The target is a bifunctional nuclease family protein from the Terrabacteria group, possibly a single domain of it: MISSVKSNIFEVTGESVLMLYGSHLTGAPTSTLLVLSETPLGDAALEALEKSAVSLEFGTAPLAQVVVETAEGKLGAEDVRTIVEGLDPVALVACDAFAAEALSAAYRTPVTLDADNRLMGRTAAIFQDFEGMMNTPADKQRAWALLKKLR

The starting design is a 72-residue minibinder: MKYLDEFEEEILEELPEMKKEKARYYFKQARDKVEKEGKKDVSKEEARKLAREALEKLGSQYLEYFEPLLNR

The binder's second helix lies against target loops bearing P29, D88 and V90, and reaches F58 and the chain's end at L150 and R151. Its fourth helix meets target K6, I9 and F10. All structures and outcomes here are computed, and real binding may differ.

Each round alters the parent, the best design so far. Replaced residues belong to the binder, and the partners they touch belong to the target.

Problem. Round 1 makes L15F/F66M. L15, in a loop, has no steady partner, and F66 grazes target F10. Is the variant predicted to bind more or less avidly than the parent?

Solution. Less avidly, with no reliable placement on the target. Neither old residue makes much contact, so the cause is unclear.

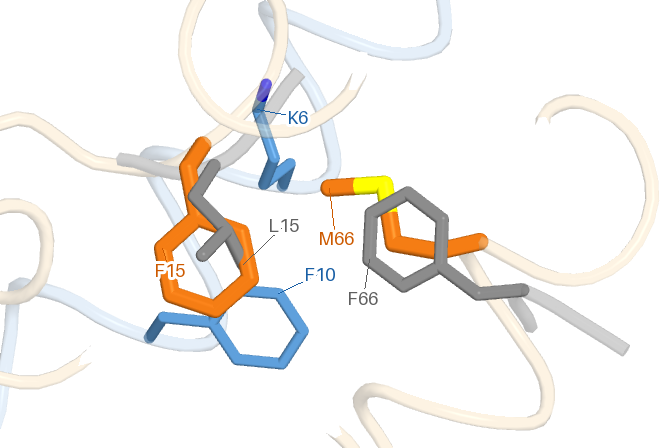
L15F/F66M near target K6 and F10, with old side chains gray, new ones orange and target residues blue. Throughout, dashed lines are the polar contacts of just the one model drawn; the text follows the consensus of the predictions, so the two can differ.

Problem. Loop residue P16 rests on target F10, and Y65 on K6, I9 and F10. Is P16M/Y65H modelled as a stronger binder or a weaker one?

Solution. Neither; it is about equivalent. M16 touches F10 and E11, while H65 has no steady partner. The gain may offset the loss, and the parent stays.

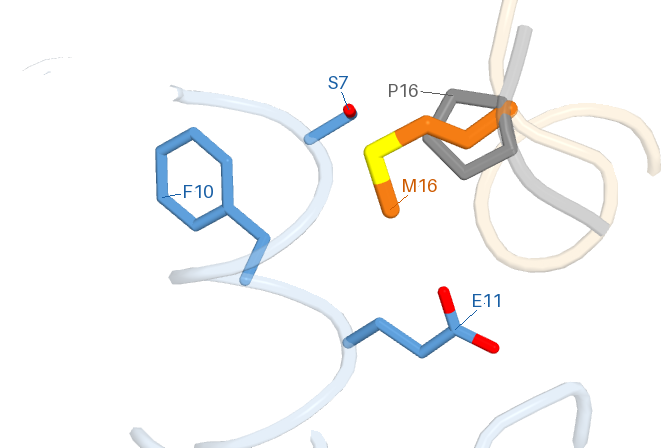
P16M with target S7, F10 and E11.

Problem. In helix 2, M18 touches target G14, while Y25 lies on F58 and V90 and hydrogen-bonds to the L150 backbone. A colleague expects M18V/Y25F to bind more poorly. Does the prediction agree?

Solution. No, it binds more strongly in the model and becomes the parent. V18 settles against V12, P29 and T30. F25 gives up the hydrogen bond but keeps F58 and V90 and adds R151. Nonpolar packing probably helps, though either replacement could be responsible.

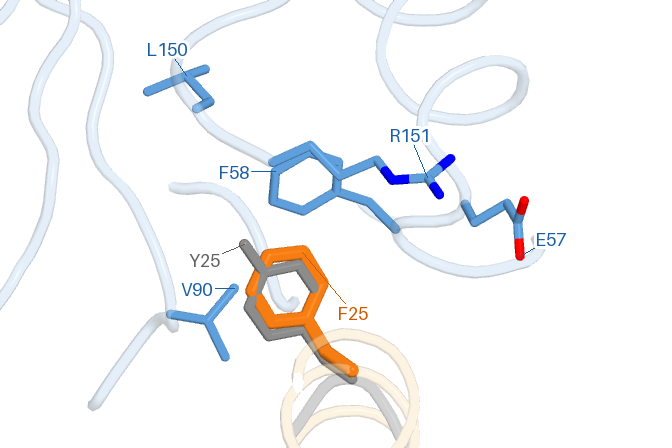
Y25F with target E57, F58, V90, L150 and R151.

Problem. V18 sits against target V12, P29 and T30, and Y62 against F10. Up, down or flat: predicted binding after V18K/Y62N?

Solution. Down. K18 forms a salt bridge with E15, but N62 leaves F10. Binder P16 also loses F10, K19 its salt bridge to D88, and Y65 its contact with I9. One new charge pair apparently cannot repay all that.

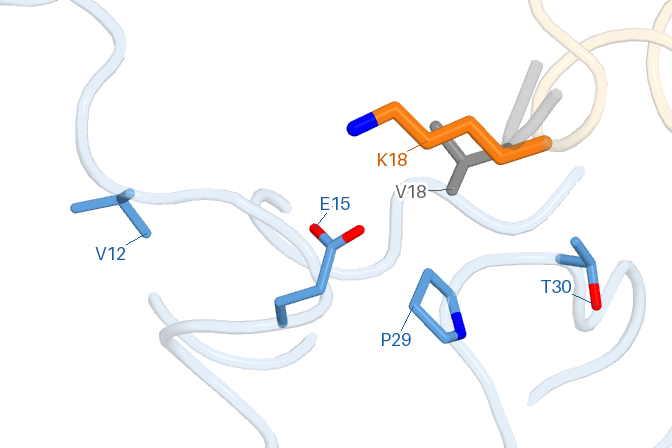
V18K with target V12, E15, P29 and T30.

Problem. E21 brushes target T30, T32 and G59, and Y62 covers F10. Is E21R/Y62R expected to be a stronger binder?

Solution. No, far weaker, and the model cannot dock it convincingly. Arginine may be a poor substitute for a ring against F10, but the charge reversal at 21 could also matter.

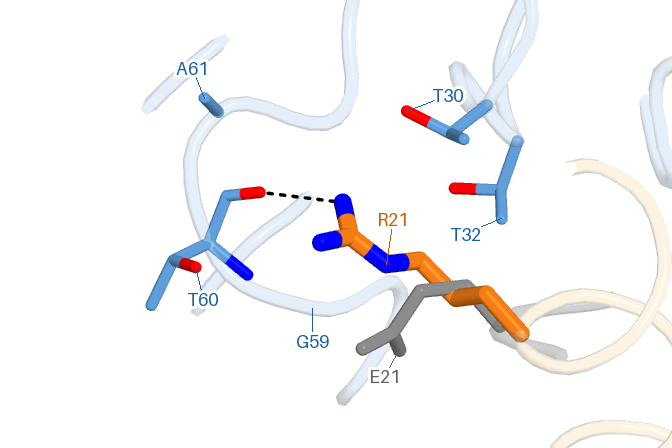
E21R with target T30, T32, G59, T60 and A61.

Problem. F25 contacts target F58, V90 and R151, while L58 of helix 3 grazes D88. Should F25Y/L58F bind less or more avidly in the model?

Solution. Less avidly. Y25 regains the bond to L150 but loses R151, and the binder's new F58 still only grazes D88. The hydroxyl may not repay the cost of shedding water, though the bulkier residue at 58 could contribute.

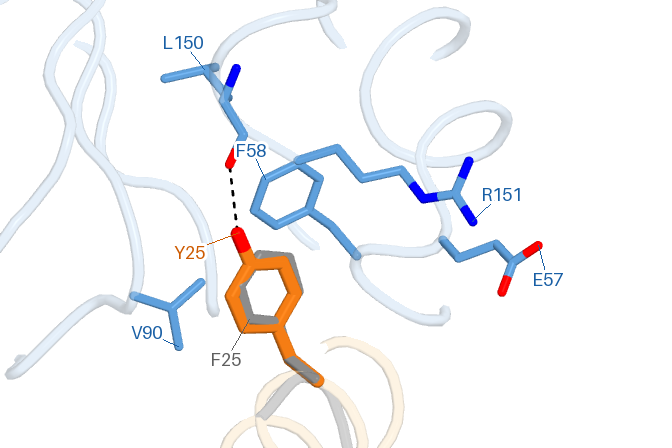
F25Y with target E57, F58, V90, L150 and R151.

Problem. K22 hydrogen-bonds to the backbone of target P29, L87 and D88 and lies against T32, D88 and V90. Q61 touches I9. Which describes the prediction for K22E/Q61F, stronger or weaker?

Solution. Much weaker, with no dependable pose. Lysine can donate hydrogen bonds to backbone carbonyls. Glutamate cannot, and it brings negative charge toward D88, making it the likelier cause.

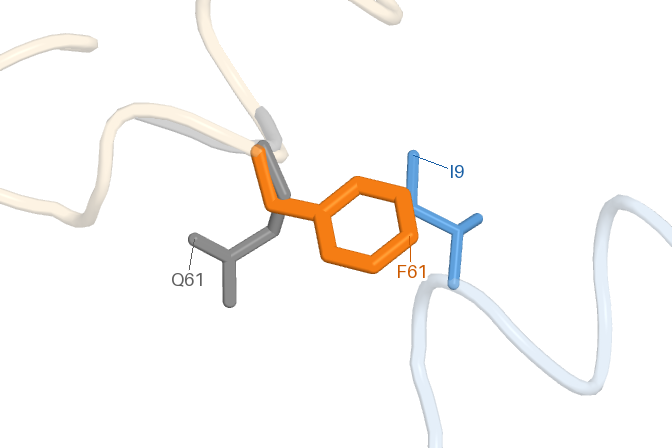
Q61F beside target I9, overlaid on the parent's pose.

Problem. K22E/F25R changes both that backbone-bonding lysine and the ring on target F58, V90 and R151. Is my colleague right to expect poorer predicted binding?

Solution. Yes, far poorer, and again the placement is uncertain. Besides removing the lysine, this would put a positive charge on a nonpolar patch beside R151. Either could suffice.

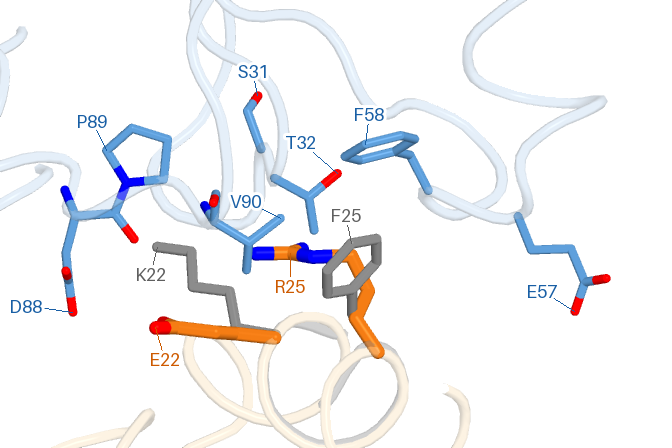
K22E/F25R overlaid on the parent's pose, with target S31, T32, E57, F58, D88, P89 and V90.

Problem. E21 skims target T30, T32 and G59, and binder D32 forms a salt bridge with R151. After E21H/D32E, does computed binding rise, fall or hold?

Solution. It falls sharply, leaving no trustworthy pose. D32E preserves the charge, so suspicion falls on position 21, also changed in round 5. Its light contacts do not explain such a loss.

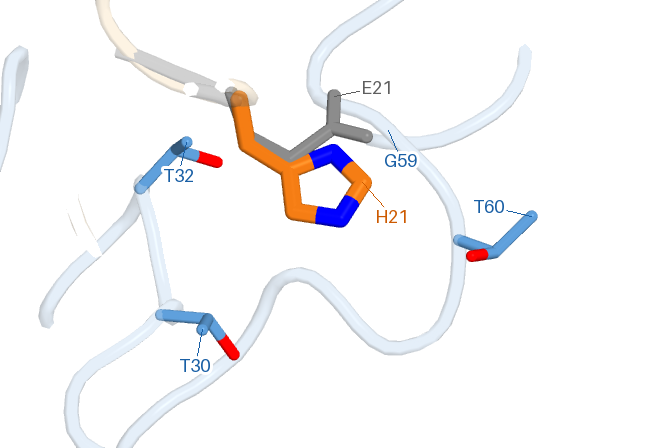
E21H with target T30, T32, G59 and T60.

Problem. V18 rests on target V12, P29 and T30, and K28 sits near the similarly charged R151. Is V18R/K28A a stronger binder by prediction?

Solution. No, it binds about as well, and the parent stays. R18 hydrogen-bonds to the F10 backbone and touches E11 and P29, while A28 just brushes E57 and R151. Relief of repulsion may balance contacts lost by binder K22 (with D88) and Y65 (with I9 and F10).

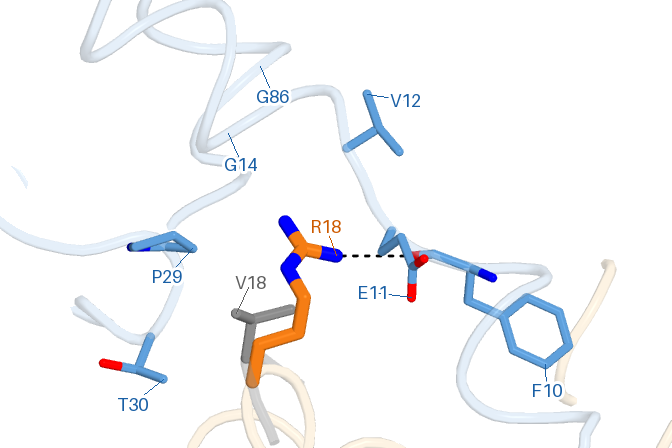
V18R with target F10, E11, V12, G14, P29, T30 and G86.

Problem. K28 still faces target R151, and Y62 lies on F10. Is K28S/Y62F predicted to bind less or more avidly?

Solution. More avidly, and it becomes the parent. S28 hydrogen-bonds to E57 and R151, with a further bond to R151 from its backbone, while F62 keeps F10. Exchanging repulsion for hydrogen bonds plausibly helps, but F62 may share the credit.

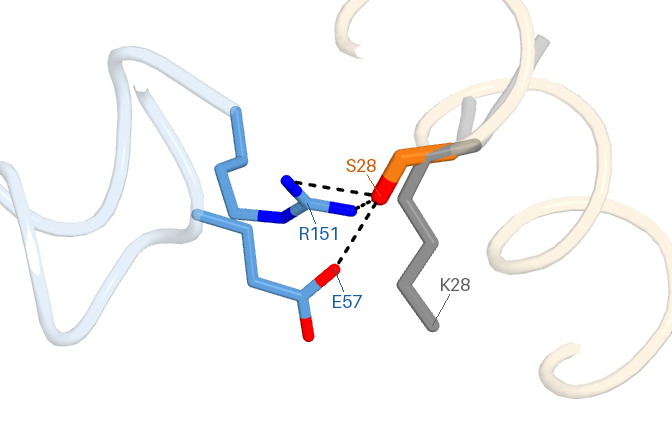
K28S with target E57 and R151.

Problem. K22 bonds to the backbone of target P29, L87 and D88, and both it and Y26 touch V90. Is K22D/Y26F modelled as stronger or weaker?

Solution. Far weaker, with no convincing docked position. Y26F removes only a hydroxyl, whereas K22D again offers an acid to carbonyl oxygens, probably the costlier change.

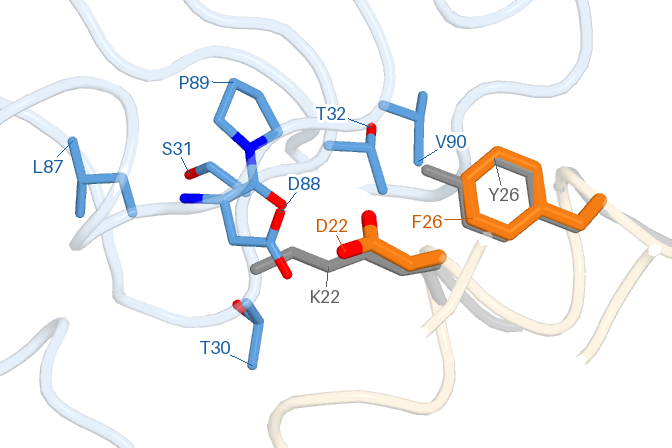
K22D/Y26F overlaid on the parent's pose, with target T30, S31, T32, L87, D88, P89 and V90.

Problem. V18 now touches target V12 and T30, and L58 grazes D88. My colleague thinks V18L/L58K will bind more poorly. Does the model concur?

Solution. Yes, predicted binding weakens. L18 contacts V12, E15 and P29, and K58 pairs with D88. Binder K19 abandons D88 for F10 and the E11 backbone, P16 gains V12, and K22 loses its bond to the D88 backbone. The new salt bridge seems to displace more useful contacts.

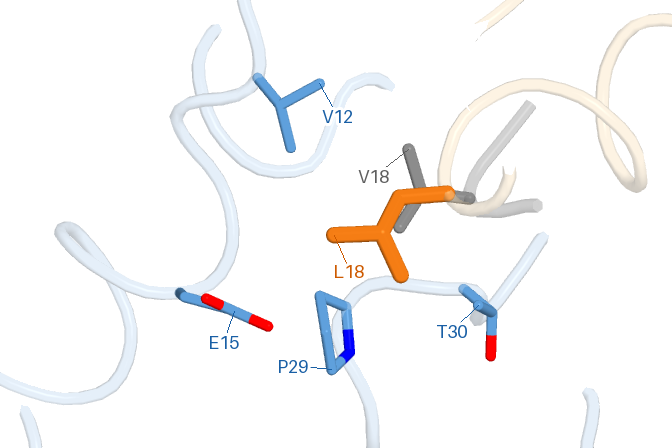
V18L with target V12, E15, P29 and T30.

Problem. P16 lies against target I2 and F10, and Q61 barely reaches I9. Up, down or flat: expected binding after P16H/Q61E?

Solution. Flat, so the parent stays. H16 only grazes K6, E61 has no steady partner, and binder S28 loses its backbone bond to R151. These contacts appear dispensable.

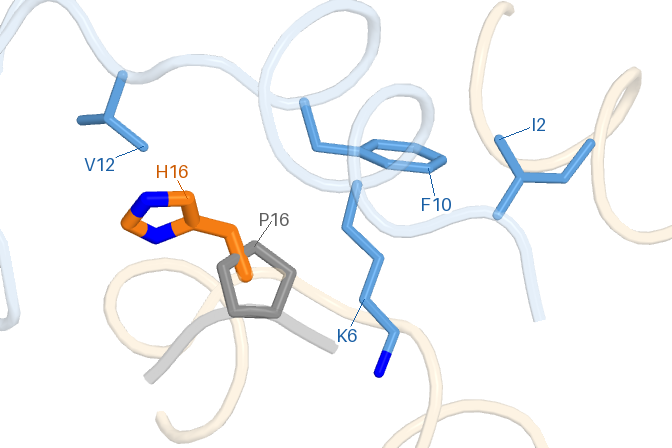
P16H with target I2, K6, F10 and V12.

Problem. V18 contacts target V12 and T30, and F25 contacts F58, V90 and R151. Is V18M/F25Y, which reverses round 3, predicted to be stronger?

Solution. No, weaker. M18 trades T30 for P29, and Y25 keeps all three partners while bonding to L150. Binder S28 loses its backbone bond, and D32 nears the negative E57. As in round 6, the extra hydroxyl bond brings no apparent net benefit.

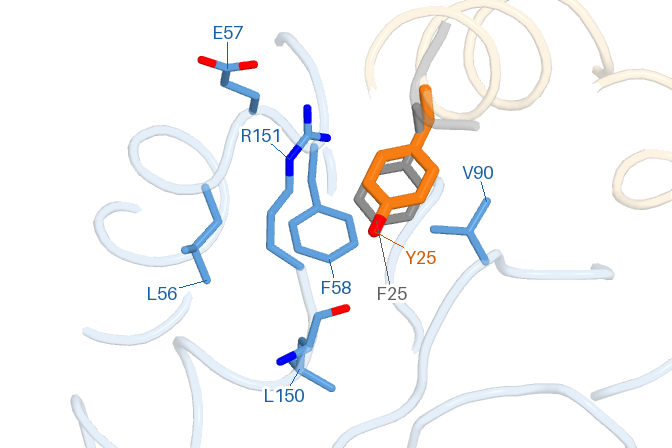
F25Y with target L56, E57, F58, V90, L150 and R151.

Problem. Binder D32 pairs with target R151, while E64 has no steady partner. Should D32Y/E64Y bind less or more avidly in the model?

Solution. More avidly, and it becomes the parent. Y32 lies against R151, Y64 finds no steady partner, and S28 loses its backbone bond. A ring against arginine's flat charged group may outdo an exposed salt bridge, though an indirect effect of Y64 is possible.

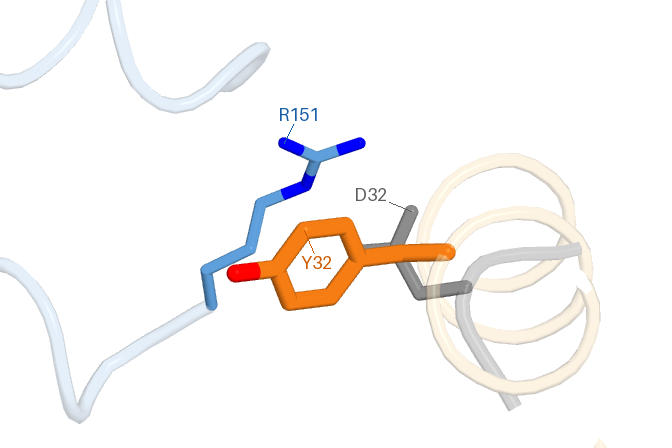
D32Y with target R151.

Problem. Y32 rests on target R151, and E17 brushes T30. Which does the model make E17D/Y32N, stronger or weaker?

Solution. Weaker. N32 hydrogen-bonds to R151, and D17 only skims S7 and T30. This supports the value of a ring at 32, without isolating it.

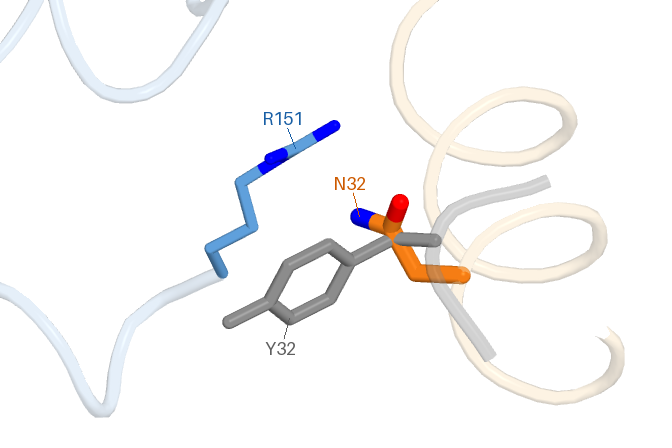
Y32N with target R151.

The best design is therefore that of round 16, carrying M18V/Y25F/K28S/D32Y/Y62F/E64Y. It has a confidently modelled interface and is predicted to bind far better than the start: MKYLDEFEEEILEELPEVKKEKARFYFSQARYKVEKEGKKDVSKEEARKLAREALEKLGSQFLYYFEPLLNR

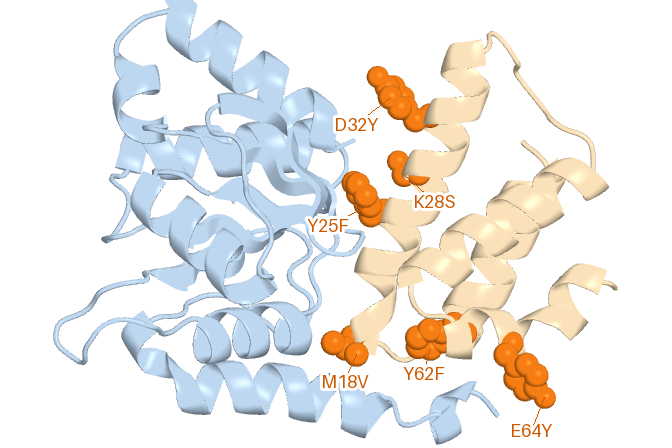
The final complex, target pale blue and binder pale orange, with side chains that differ from the start as orange spheres.

The predictions favor a binder whose second helix offers K22 to the backbone of target P29, L87 and D88, with K19 pairing with D88. Around them, they favor compact valine at 18 against P29 and T30, phenylalanine at 25 on F58 and V90, and Y26 on V90. Near target R151, they favor a small polar residue at 28 and a ring at 32, with binder Q29 also in contact. On the fourth helix, aromatic F62, Y65 and F66 together cover target M1, I2, V5 and F10.

They disfavor acids at 22, tyrosine or arginine at 25, asparagine or arginine at 62, replacing E21, and new salt bridges that come at the cost of existing contacts. Because replacements came in pairs, each of these preferences remains an inference.